The target is a KaiC domain-containing protein, and the sequence used here may be only one domain of it. KaiC itself is best known as a core protein of the cyanobacterial circadian clock.

Target sequence: MKRKKGCLNLRNDGMISTGLPYLDKLLGGGFPKNTVILISGGPGAGKTLFSLNFLLEGAKKGEKSCYISLMENKDELLRACKGIRSLENVENYINKNFVIQGMELSENESNRTFNMKSFVNLLNQYPQIDRVVIDNVNKLLLYAADKKKYRRYFSDLVKELKKRFSCSLIICESVDTDSGNGEAYECDGVIKLSFIELEEKPKRILEVHKLRYSSFEPMVPHEFVVGKEGLKLKKTTVI

The binder is a nanobody, a single antibody domain that usually grips its target through three loops, CDR1, CDR2 and CDR3. Its residues are numbered here simply in order along the chain, not by an antibody scheme.

Starting binder sequence: EVQLVESGGGVVQPGGSLRLSCVASRITFSSDAMAWYRQTPGNQRDWLATITARGRTYYADSVKGRFTVSRDNAKNTVYLQMNSLRPEDTALYYCRDLFRDYWGQGTLVTVSS

Structure prediction before any mutation:
Amino acid sequence: MKRKKGCLNLRNDGMISTGLPYLDKLLGGGFPKNTVILISGGPGAGKTLFSLNFLLEGAKKGEKSCYISLMENKDELLRACKGIRSLENVENYINKNFVIQGMELSENESNRTFNMKSFVNLLNQYPQIDRVVIDNVNKLLLYAADKKKYRRYFSDLVKELKKRFSCSLIICESVDTDSGNGEAYECDGVIKLSFIELEEKPKRILEVHKLRYSSFEPMVPHEFVVGKEGLKLKKTTVI
Amino acid sequence: EVQLVESGGGVVQPGGSLRLSCVASRITFSSDAMAWYRQTPGNQRDWLATITARGRTYYADSVKGRFTVSRDNAKNTVYLQMNSLRPEDTALYYCRDLFRDYWGQGTLVTVSS
């Protein structure tokens, strides 16, 4: 009968915890297996910390986690974690089951289009990985020859990630759902993080805009707290 | 502390073959993916091949079809079989434990006529 289609309680084995208990509850256990989730938001919205927390959750469970950084080096990522209690343990998993891999573009590559073959070679170096984060797609777009080629390469990237990993996050810097280049349509899920003023006070908001293969209430804003005690998603909705 | 020791390098003529070995001295690596890299003077280390704990293999395009990575977990050893060697394969060859980020000291391969 019914553990395959729409039956949430029998499919929890195939769900990937987000590392945020309330978000897991809202999503029926977390992200579906073999999915690619776009994490979109503007500066200060918490995209990097959300994504590190997702990887750390995997590492705590004995999974292999990989953060592919096009923007920051390893030391800067680790420094960001030290001020947050729930993330301070990430160094304990480095050199065990948590890998931070930088990818720097050379000056020769600054004059070239994004090359999917080079990215596949990077992924092939780390085939024994369960969770991956790519931070961020805006750097890749910067070096694309044109938007049509970027859109095709992004689609191919999503396909490669789905073949290889239990769950992948792609970070996108944008105040909108995506960068305007179709990323949201290609991904299996979209989480939007925003930094808004509510009652004259700034608050971080998390919204799930899309998640294939799962039931959830779309576009319900929840306060996302980033503090010394950790990251959490509040049950209080923001309307 | 883990030590990774590469061996099997040497001088070979173009078209020849060599088999490199990488032995871990103080732990088993049966649960870790292992990789081979090479480095020429003045350049960054180039990835060549990766083998997972369960034996799946991945290759850089530059060596696919010529190089074969394998492992023997009982001997705590990873191998790189290099065939149809070319002068541009001359390099210092390293093995690496991908999750522990350990590197060996390298073994030199020279391909010359």
């Amino acid at each position: 009968m019914k553990r395959k289609k729409g039956c949430l309680n029998l499919r929890n084995d195939g769900m990937i915890s987000t590392g945020l208990p309330y978000l897991d509850k809202l999503l029926g256990g977390g992200f579906p297996k073999n999915t690619v989730i776009l994490i979109s938001g503007g500066p200060g919205a918490g995209k990097t910390l959300f994504s590190l927390n997702f990887l750390l959750e995997g590492a705590k469970k004995g999974e292999k986690s990989c953060y592919i950084s096009l923007m920051e080096n390893k030391d800067e990522l680790l420094r960001a974690c030290k001020g947050i209690r729930s993330l301070e343990n990430v160094e304990n998993y480095i050199n065990k089951n948590f890998v931070i891999q930088g990818m720097e573009l050379s000056e020769n590559e600054s004059n070239r289009t994004f090359n999917m073959k080079s990215f596949v070679n990077l992924l092939n170096q780390y085939p024994q990985i369960d969770r991956v984060v790519i931070d961020n797609v805006n750097k890749l777009l910067l070096y694309a020859a044109d938007k049509k080629k970027y859109r095709r390469y992004f689609s191919d990237l999503v396909k490669e990630l789905k073949k290889r990993f239990s769950c992948s996050l792609i970070i996108c810097e944008s105040v909108d759902t995506d960068s305007g280049n179709g990323e949201a349509y290609e991904c299996d899920g979209v989480i939007k993080l925003s930094f808004i003023e509510l009652e004259e006070k700034p608050k971080r908001i998390l919204e799930v805009h899309k998640l294939r293969y799962s039931s959830f209430e779309p576009m319900v804003p929840h306060e996302f707290v980033v503090g010394k005690e950790g990251l959490k998603l509040k049950k209080t909705t923001v309307i | 502390e883990v030590q990774l020791v590469e061996s099997g390098g040497g001088v070979v003529q173009p078209g020849g073959s060599l088999r490199l070995s990488c032995v871990a001295s103080r732990i088993t690596f049966s649960s870790d993916a292992m990789a081979w890299y090479r480095q020429t003077p003045g350049n960054q280390r180039d990835w060549l091949a990766t083998i997972t704990a369960r034996g799946r293999t991945y290759y850089a395009d530059s060596v696919k079809g010529r190089f074969t990575v394998s492992r023997d977990n009982a001997k705590n050893t990873v191998y790189l079989q290099m065939n149809s060697l070319r002068p541009e394969d001359t390099a210092l060859y390293y093995c690496r434990d991908l999750f522990r980020d350990y590197w060996g000291q390298g073994t030199l391969v020279t391909v010359s006529s």

The site combines a helical stretch of the target (Lys117, Asn121, Asn124, Gln125) with the loop that follows it (Tyr126, Pro127, Gln128, Ile129). Beside these lie Lys64 and Val99 in strands, and Asn95 and Lys96 in a loop. It is a mixed surface: some polar side chains, some lysines, a proline and an exposed aromatic ring.

In the starting model, the binder's CDR2 covers Pro127 with Thr50, Thr52 and Tyr58, while the backbones of Ser31, Ala33 and Ala53 hydrogen-bond to the target's Gln128. From the framework, Trp47 lies against the helix and Asp61 forms a salt bridge with Lys117. In CDR3, Arg96 hydrogen-bonds to Tyr126, and Phe99 reaches Lys64, Val99, Gln128 and Ile129.

All structures and effects described here come from computer models; no experiment has yet tested any of them. Each round starts from the best design so far.

### Round 1: Leu98→Pro

This CDR3 replacement brings a predicted gain, and it is carried forward. Leu98 makes only slight contact with the target's Val99, Gln125 and Tyr126. Pro98 settles against Tyr126, and the neighboring Phe99 now touches that residue too. A likely reason is that proline's compact, nonpolar ring suits the aromatic face of Tyr126.

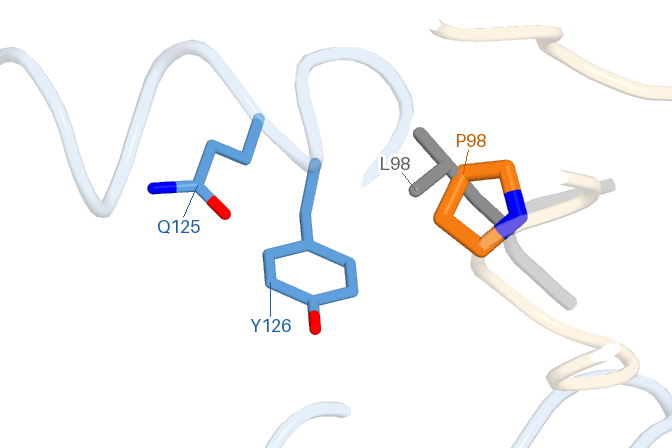
Leu98→Pro beside the target's Gln125 and Tyr126, with the old side chain in gray, the new one in orange and the target's residues in blue. The close-ups each come from a single predicted structure, whose polar contacts are dashed; a bond that most other predictions lack is treated as absent in the text.

### Round 2: Tyr58→Val and Pro98→Phe

Together, these replacements are predicted to be very harmful, so the best design so far stands. Before the change, CDR2's Tyr58 lies against the target's Asn124 and Pro127, and CDR3's Pro98 against Tyr126. Afterwards the model cannot place either new side chain with confidence. Valine is much smaller than tyrosine and phenylalanine much bulkier than proline, so either could disturb the fit; the pair cannot show which matters more.

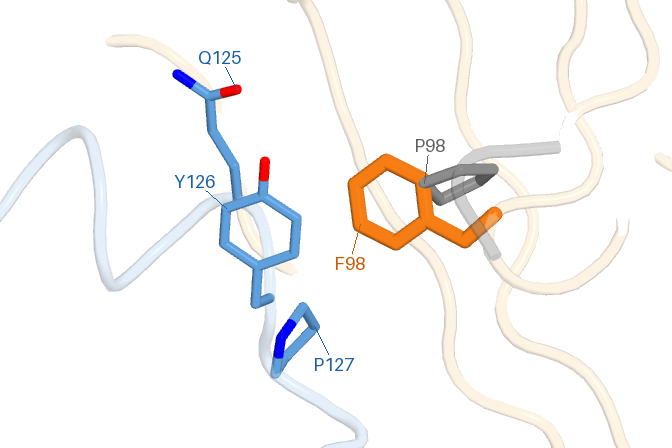
Pro98→Phe beside the target's Gln125, Tyr126 and Pro127.

### Round 3: Arg100→Gly

No real change is predicted: the replacement looks harmless, but it is not carried forward. Arg100, in CDR3, only grazes the target's Asn95, and Gly100 does the same. With so little contact to lose, removing the long charged side chain probably costs little.

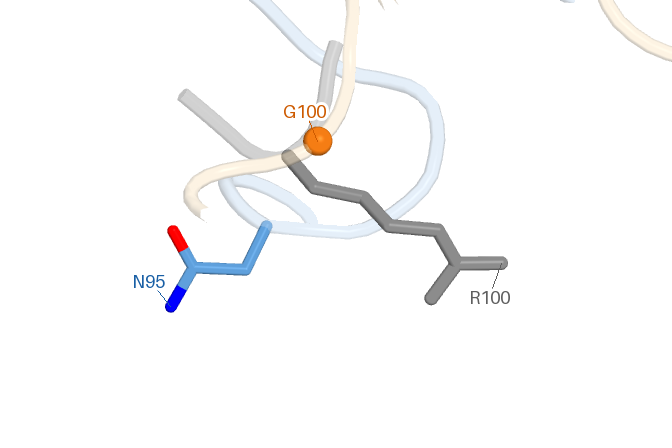
Arg100→Gly beside the target's Asn95.

### Round 4: Tyr58→Arg

This replacement is predicted to destabilize the complex, and Tyr58 stays. Tyrosine touches both Asn124 and Pro127 of the target; arginine keeps Asn124 but loses Pro127. It also comes close to the target's Arg164, and repulsion between the two positive charges probably adds to the cost.

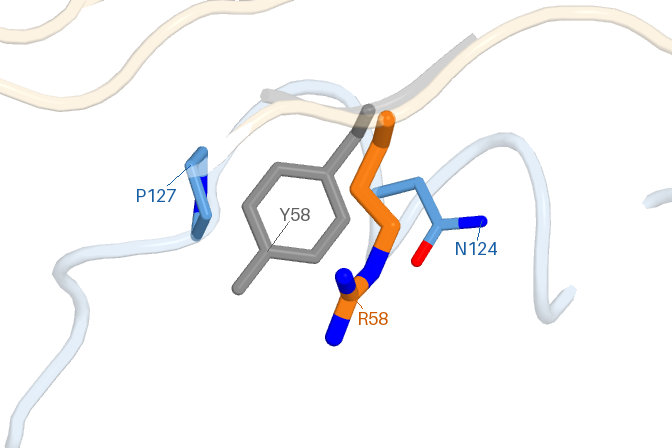
Tyr58→Arg beside the target's Asn124 and Pro127.

### Round 5: Thr52→Ser and Ala53→Thr

The pair is predicted to stabilize the complex, and both replacements are carried forward. In CDR2, Thr52 contacts the target's Pro127 and Gln128, whereas the smaller Ser52 keeps only Pro127. At the next position, Ala53 reaches Gln128 through its backbone, and Thr53 also forms a hydrogen bond with Gln128. Threonine's polar side chain plausibly suits polar Gln128, but the two replacements are not separated, so neither can claim the gain.

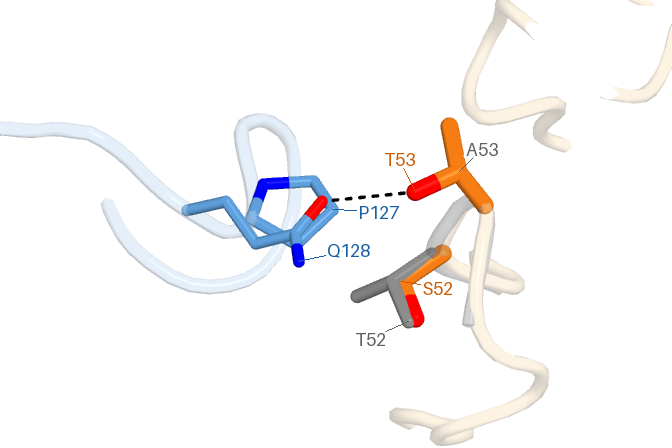
Thr52→Ser and Ala53→Thr beside the target's Pro127 and Gln128.

### Round 6: Arg100→Ser

Here the model gives a predicted loss, and Arg100 remains. Serine brushes the target's Asn95 as lightly as arginine does. Nearby, Asp101 gains contact with Asn95, but Ser52 loses its contact with Pro127. That lost contact may contribute, though the contacts do not clearly explain why serine fares worse here than glycine did in the earlier background.

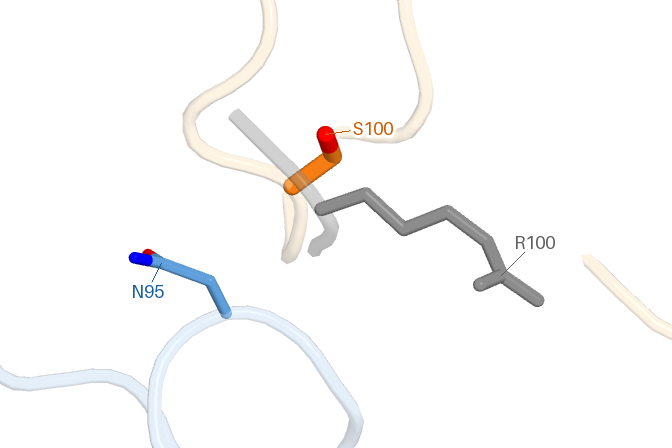
Arg100→Ser beside the target's Asn95.

### Round 7: Tyr58→Asp and Arg100→Ser

A large predicted loss follows, and neither replacement is kept. Asp58 still touches the target's Asn124 but no longer reaches Pro127, while Ser100 again makes only slight contact with Asn95. Asp101 gains a hydrogen bond to Asn95, which does not rescue the design. Aspartate is small and charged, a poor substitute for an aromatic ring against proline. Because Arg100→Ser is harmful by itself, the loss cannot be assigned to position 58 alone.

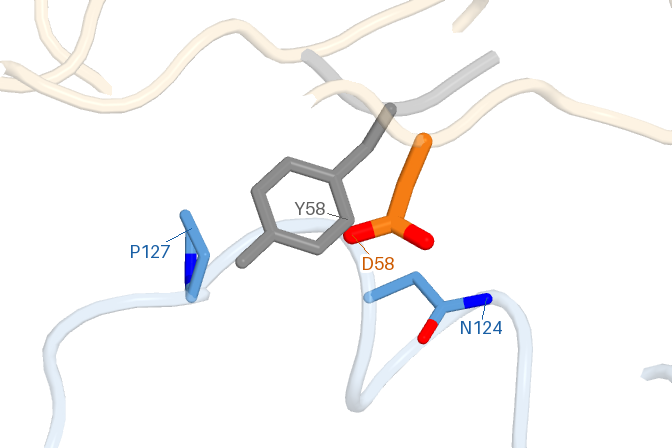
Tyr58→Asp beside the target's Asn124 and Pro127.

### Round 8: Pro98→Leu

Restoring the original residue at this position causes a large predicted loss, so Pro98 is retained. Leu98 does touch the target's Tyr126, just as proline does, and Thr50 gains a hydrogen bond to the backbone of Gln125. Meanwhile, Ala33 and Ser52 both lose contact with Pro127. The bulkier, more flexible leucine may fit less well here, with the cost appearing in neighboring residues.

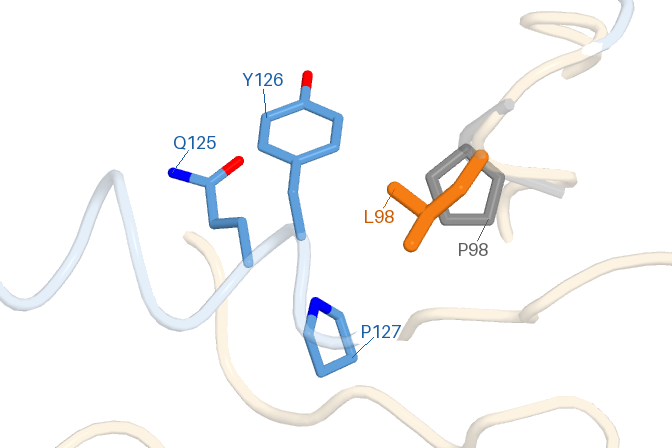
Pro98→Leu beside the target's Gln125, Tyr126 and Pro127.

### Round 9: Ala33→Tyr and Arg100→His

Combined, these replacements are predicted to be severely harmful, and the best design so far is unchanged. Ala33, in CDR1, sits against the target's Pro127, while Arg100 lightly meets Asn95. The model places neither Tyr33 nor His100 confidently. Tyrosine is far larger than alanine and may not fit in the same space, but the test does not separate its effect from histidine's.

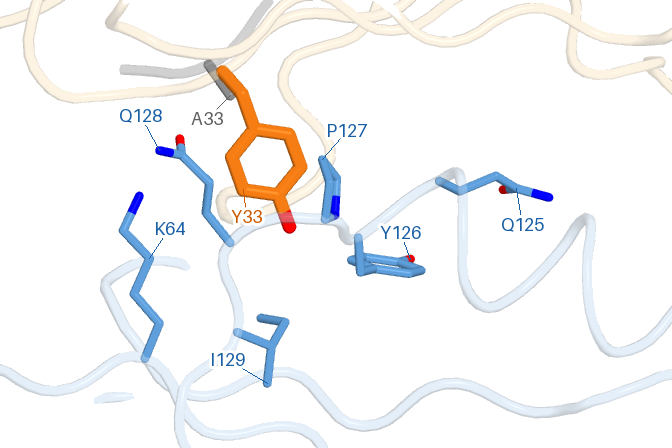
Ala33→Tyr beside the target's Lys64, Gln125, Tyr126, Pro127, Gln128 and Ile129.

### Round 10: Ser52→Asn and Thr53→Gln

This CDR2 pair gives a predicted loss and is set aside. Asn52 keeps serine's contact with the target's Pro127. At position 53, the hydrogen bond between Thr53 and Gln128 disappears, leaving Gln53 with only slight contact. Glutamine is polar too, but longer and more flexible, so it may hold this spot less well. Even so, asparagine's share of the loss remains unknown.

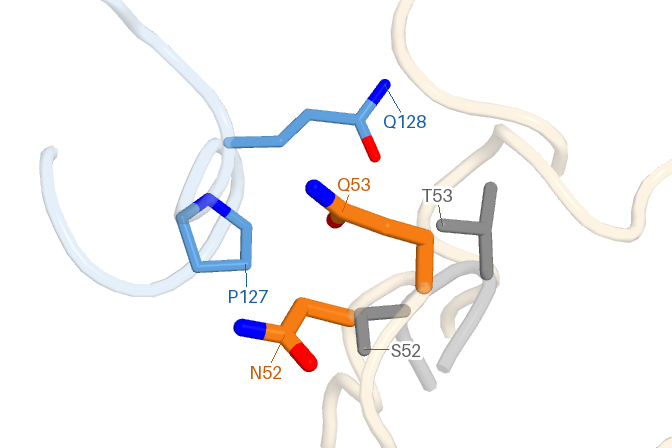
Ser52→Asn and Thr53→Gln beside the target's Pro127 and Gln128.

### Round 11: Tyr58→Glu

Glutamate at this position is predicted to destabilize the complex strongly, so Tyr58 stays. The new side chain touches the target's Asn124 but gives up Pro127. Replacing an aromatic ring with a negative charge probably removes a favorable partner for the nonpolar proline. This time no second replacement clouds the result.

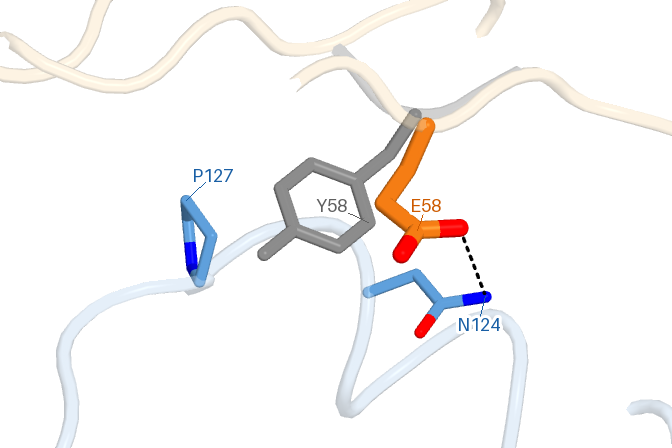
Tyr58→Glu beside the target's Asn124 and Pro127.

### Round 12: Tyr58→Leu

The outcome is a predicted loss, and tyrosine is kept. Leucine is nonpolar, yet it follows the same pattern: contact with the target's Asn124 survives and contact with Pro127 does not. Greasiness alone therefore seems insufficient; tyrosine's larger aromatic side chain appears to matter.

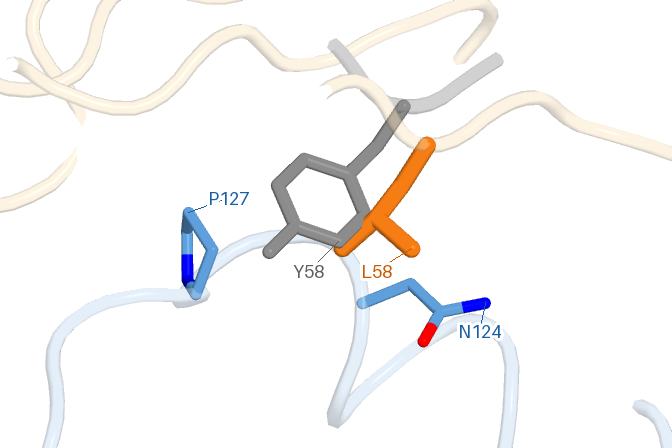
Tyr58→Leu beside the target's Asn124 and Pro127.

### Round 13: Asp101→Arg

This replacement is predicted to be harmful and is not adopted. Asp101, in CDR3, makes only slight contact with the target's Asn95. Arg101 packs against Asn95 and hydrogen-bonds to it, but also lies near the target's Lys74. Repulsion between these positive charges may outweigh the added contact.

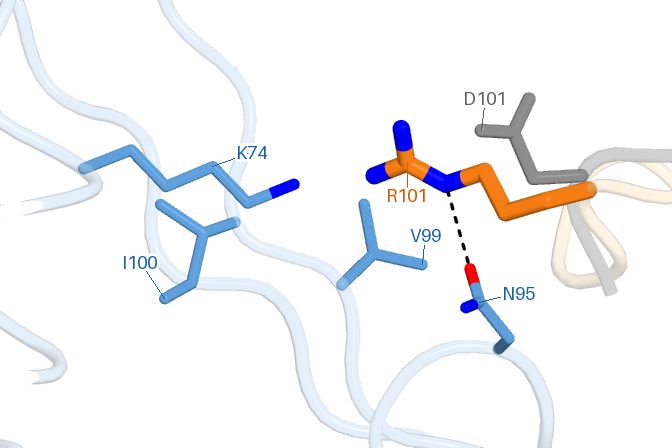
Asp101→Arg beside the target's Lys74, Asn95, Val99 and Ile100.

### Round 14: Phe99→Val and Asp101→Glu

The pair brings a large predicted loss, and both original residues stay. Phe99 spans the target's Lys64, Asn97, Val99 and Tyr126; the smaller Val99 of the binder touches only the target's own Val99. Glu101, by contrast, forms a salt bridge with Lys74 and packs against Asn95. Opposite charges make that bridge reasonable, but it does not save the design. The lost phenylalanine contacts may contribute, though the two effects remain entangled.

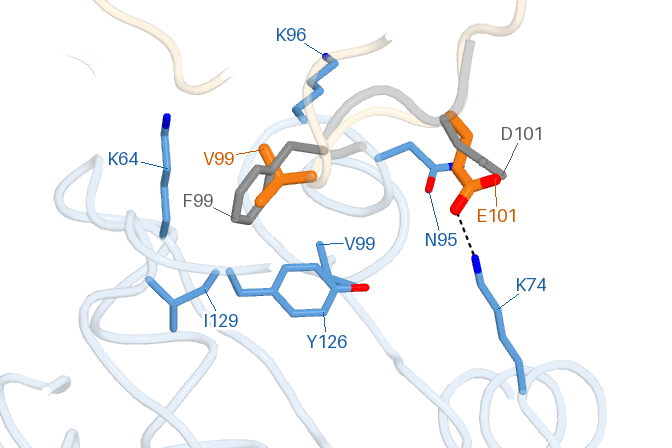
Phe99→Val and Asp101→Glu beside the target's Lys64, Lys74, Asn95, Lys96, Val99, Tyr126 and Ile129.

### Round 15: Phe99→Ser

On its own, this replacement is predicted to be nearly neutral, and the best design so far still has Phe99. Serine keeps contact with the target's Lys64 but loses Asn97, Val99 and Tyr126. Elsewhere, Ala33 gains contact with Gln128, Tyr37 with Gln125 and Arg100 with Lys96. These small gains may offset the loss. Shrinking Phe99 is therefore not enough, by itself, to explain the previous round.

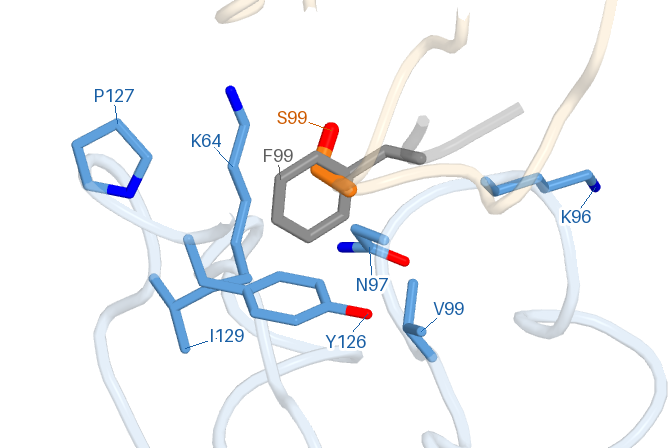
Phe99→Ser beside the target's Lys64, Lys96, Asn97, Val99, Tyr126, Pro127 and Ile129.

### Round 16: Tyr58→Ile

Isoleucine gives another predicted loss, leaving Tyr58 in place. It keeps the target's Asn124 and loses Pro127, while Tyr37 gains contact with Gln125. As with leucine, a nonpolar side chain without an aromatic ring appears to be an inadequate replacement.

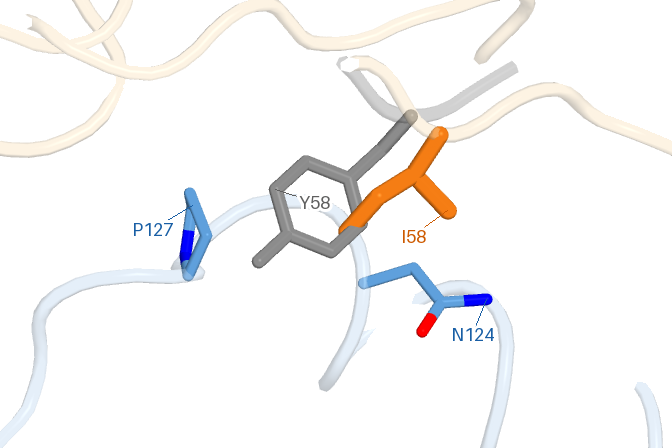
Tyr58→Ile beside the target's Asn124 and Pro127.

### Round 17: Ser52→Asp

The replacement is predicted to be helpful and becomes part of the best design so far. Ser52 touches only the target's Pro127; Asp52 touches both Pro127 and Gln128, and Phe99 also gains contact with Pro127. Aspartate's polar side chain plausibly suits Gln128, although the contacts do not show whether its charge matters.

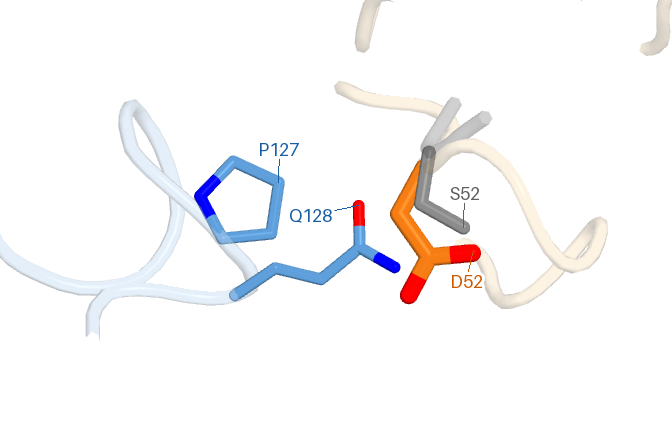
Ser52→Asp beside the target's Pro127 and Gln128.

### The final design and its lessons

The overall best design carries Leu98→Pro, Ala53→Thr and, at position 52, aspartate in place of the original threonine. Its predicted improvement over the starting design is large.

Final binder sequence: EVQLVESGGGVVQPGGSLRLSCVASRITFSSDAMAWYRQTPGNQRDWLATIDTRGRTYYADSVKGRFTVSRDNAKNTVYLQMNSLRPEDTALYYCRDPFRDYWGQGTLVTVSS

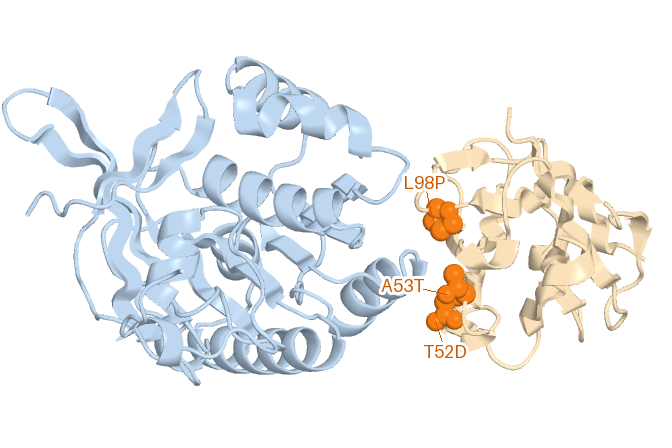
The whole final complex, with the target in pale blue, the binder in pale orange and the side chains that differ from the start as orange spheres.

The predictions favor a binder that closes around the target's Tyr126–Gln128 loop while holding the neighboring helix. Position 58 gives the clearest lesson: it wants tyrosine, which reaches both Asn124 and Pro127. Arginine, glutamate, leucine and isoleucine each lose Pro127 and fare worse when tested alone.

Position 98 favors compact proline against Tyr126; leucine is worse in both backgrounds. Small, polar side chains suit CDR2 near Pro127 and Gln128, with aspartate favored over serine at 52 and threonine present at 53 in the best design. The separate contribution of Thr53 is unresolved, as is the harm from Asn52 or Gln53. Ala33 is best left small for now, though its only test also changed Arg100.

At the CDR3 edge, avoid adding positive charge at position 101, near Lys74. Arg100 tolerates glycine in one background but not serine in another, and Phe99 tolerates serine, so contact there is a weaker guide. Trp47, Asp61 and Arg96 hold the helix, Lys117 and Tyr126 in the final model, but no replacement tests them. Keeping them is a sensible default, not a demonstrated need.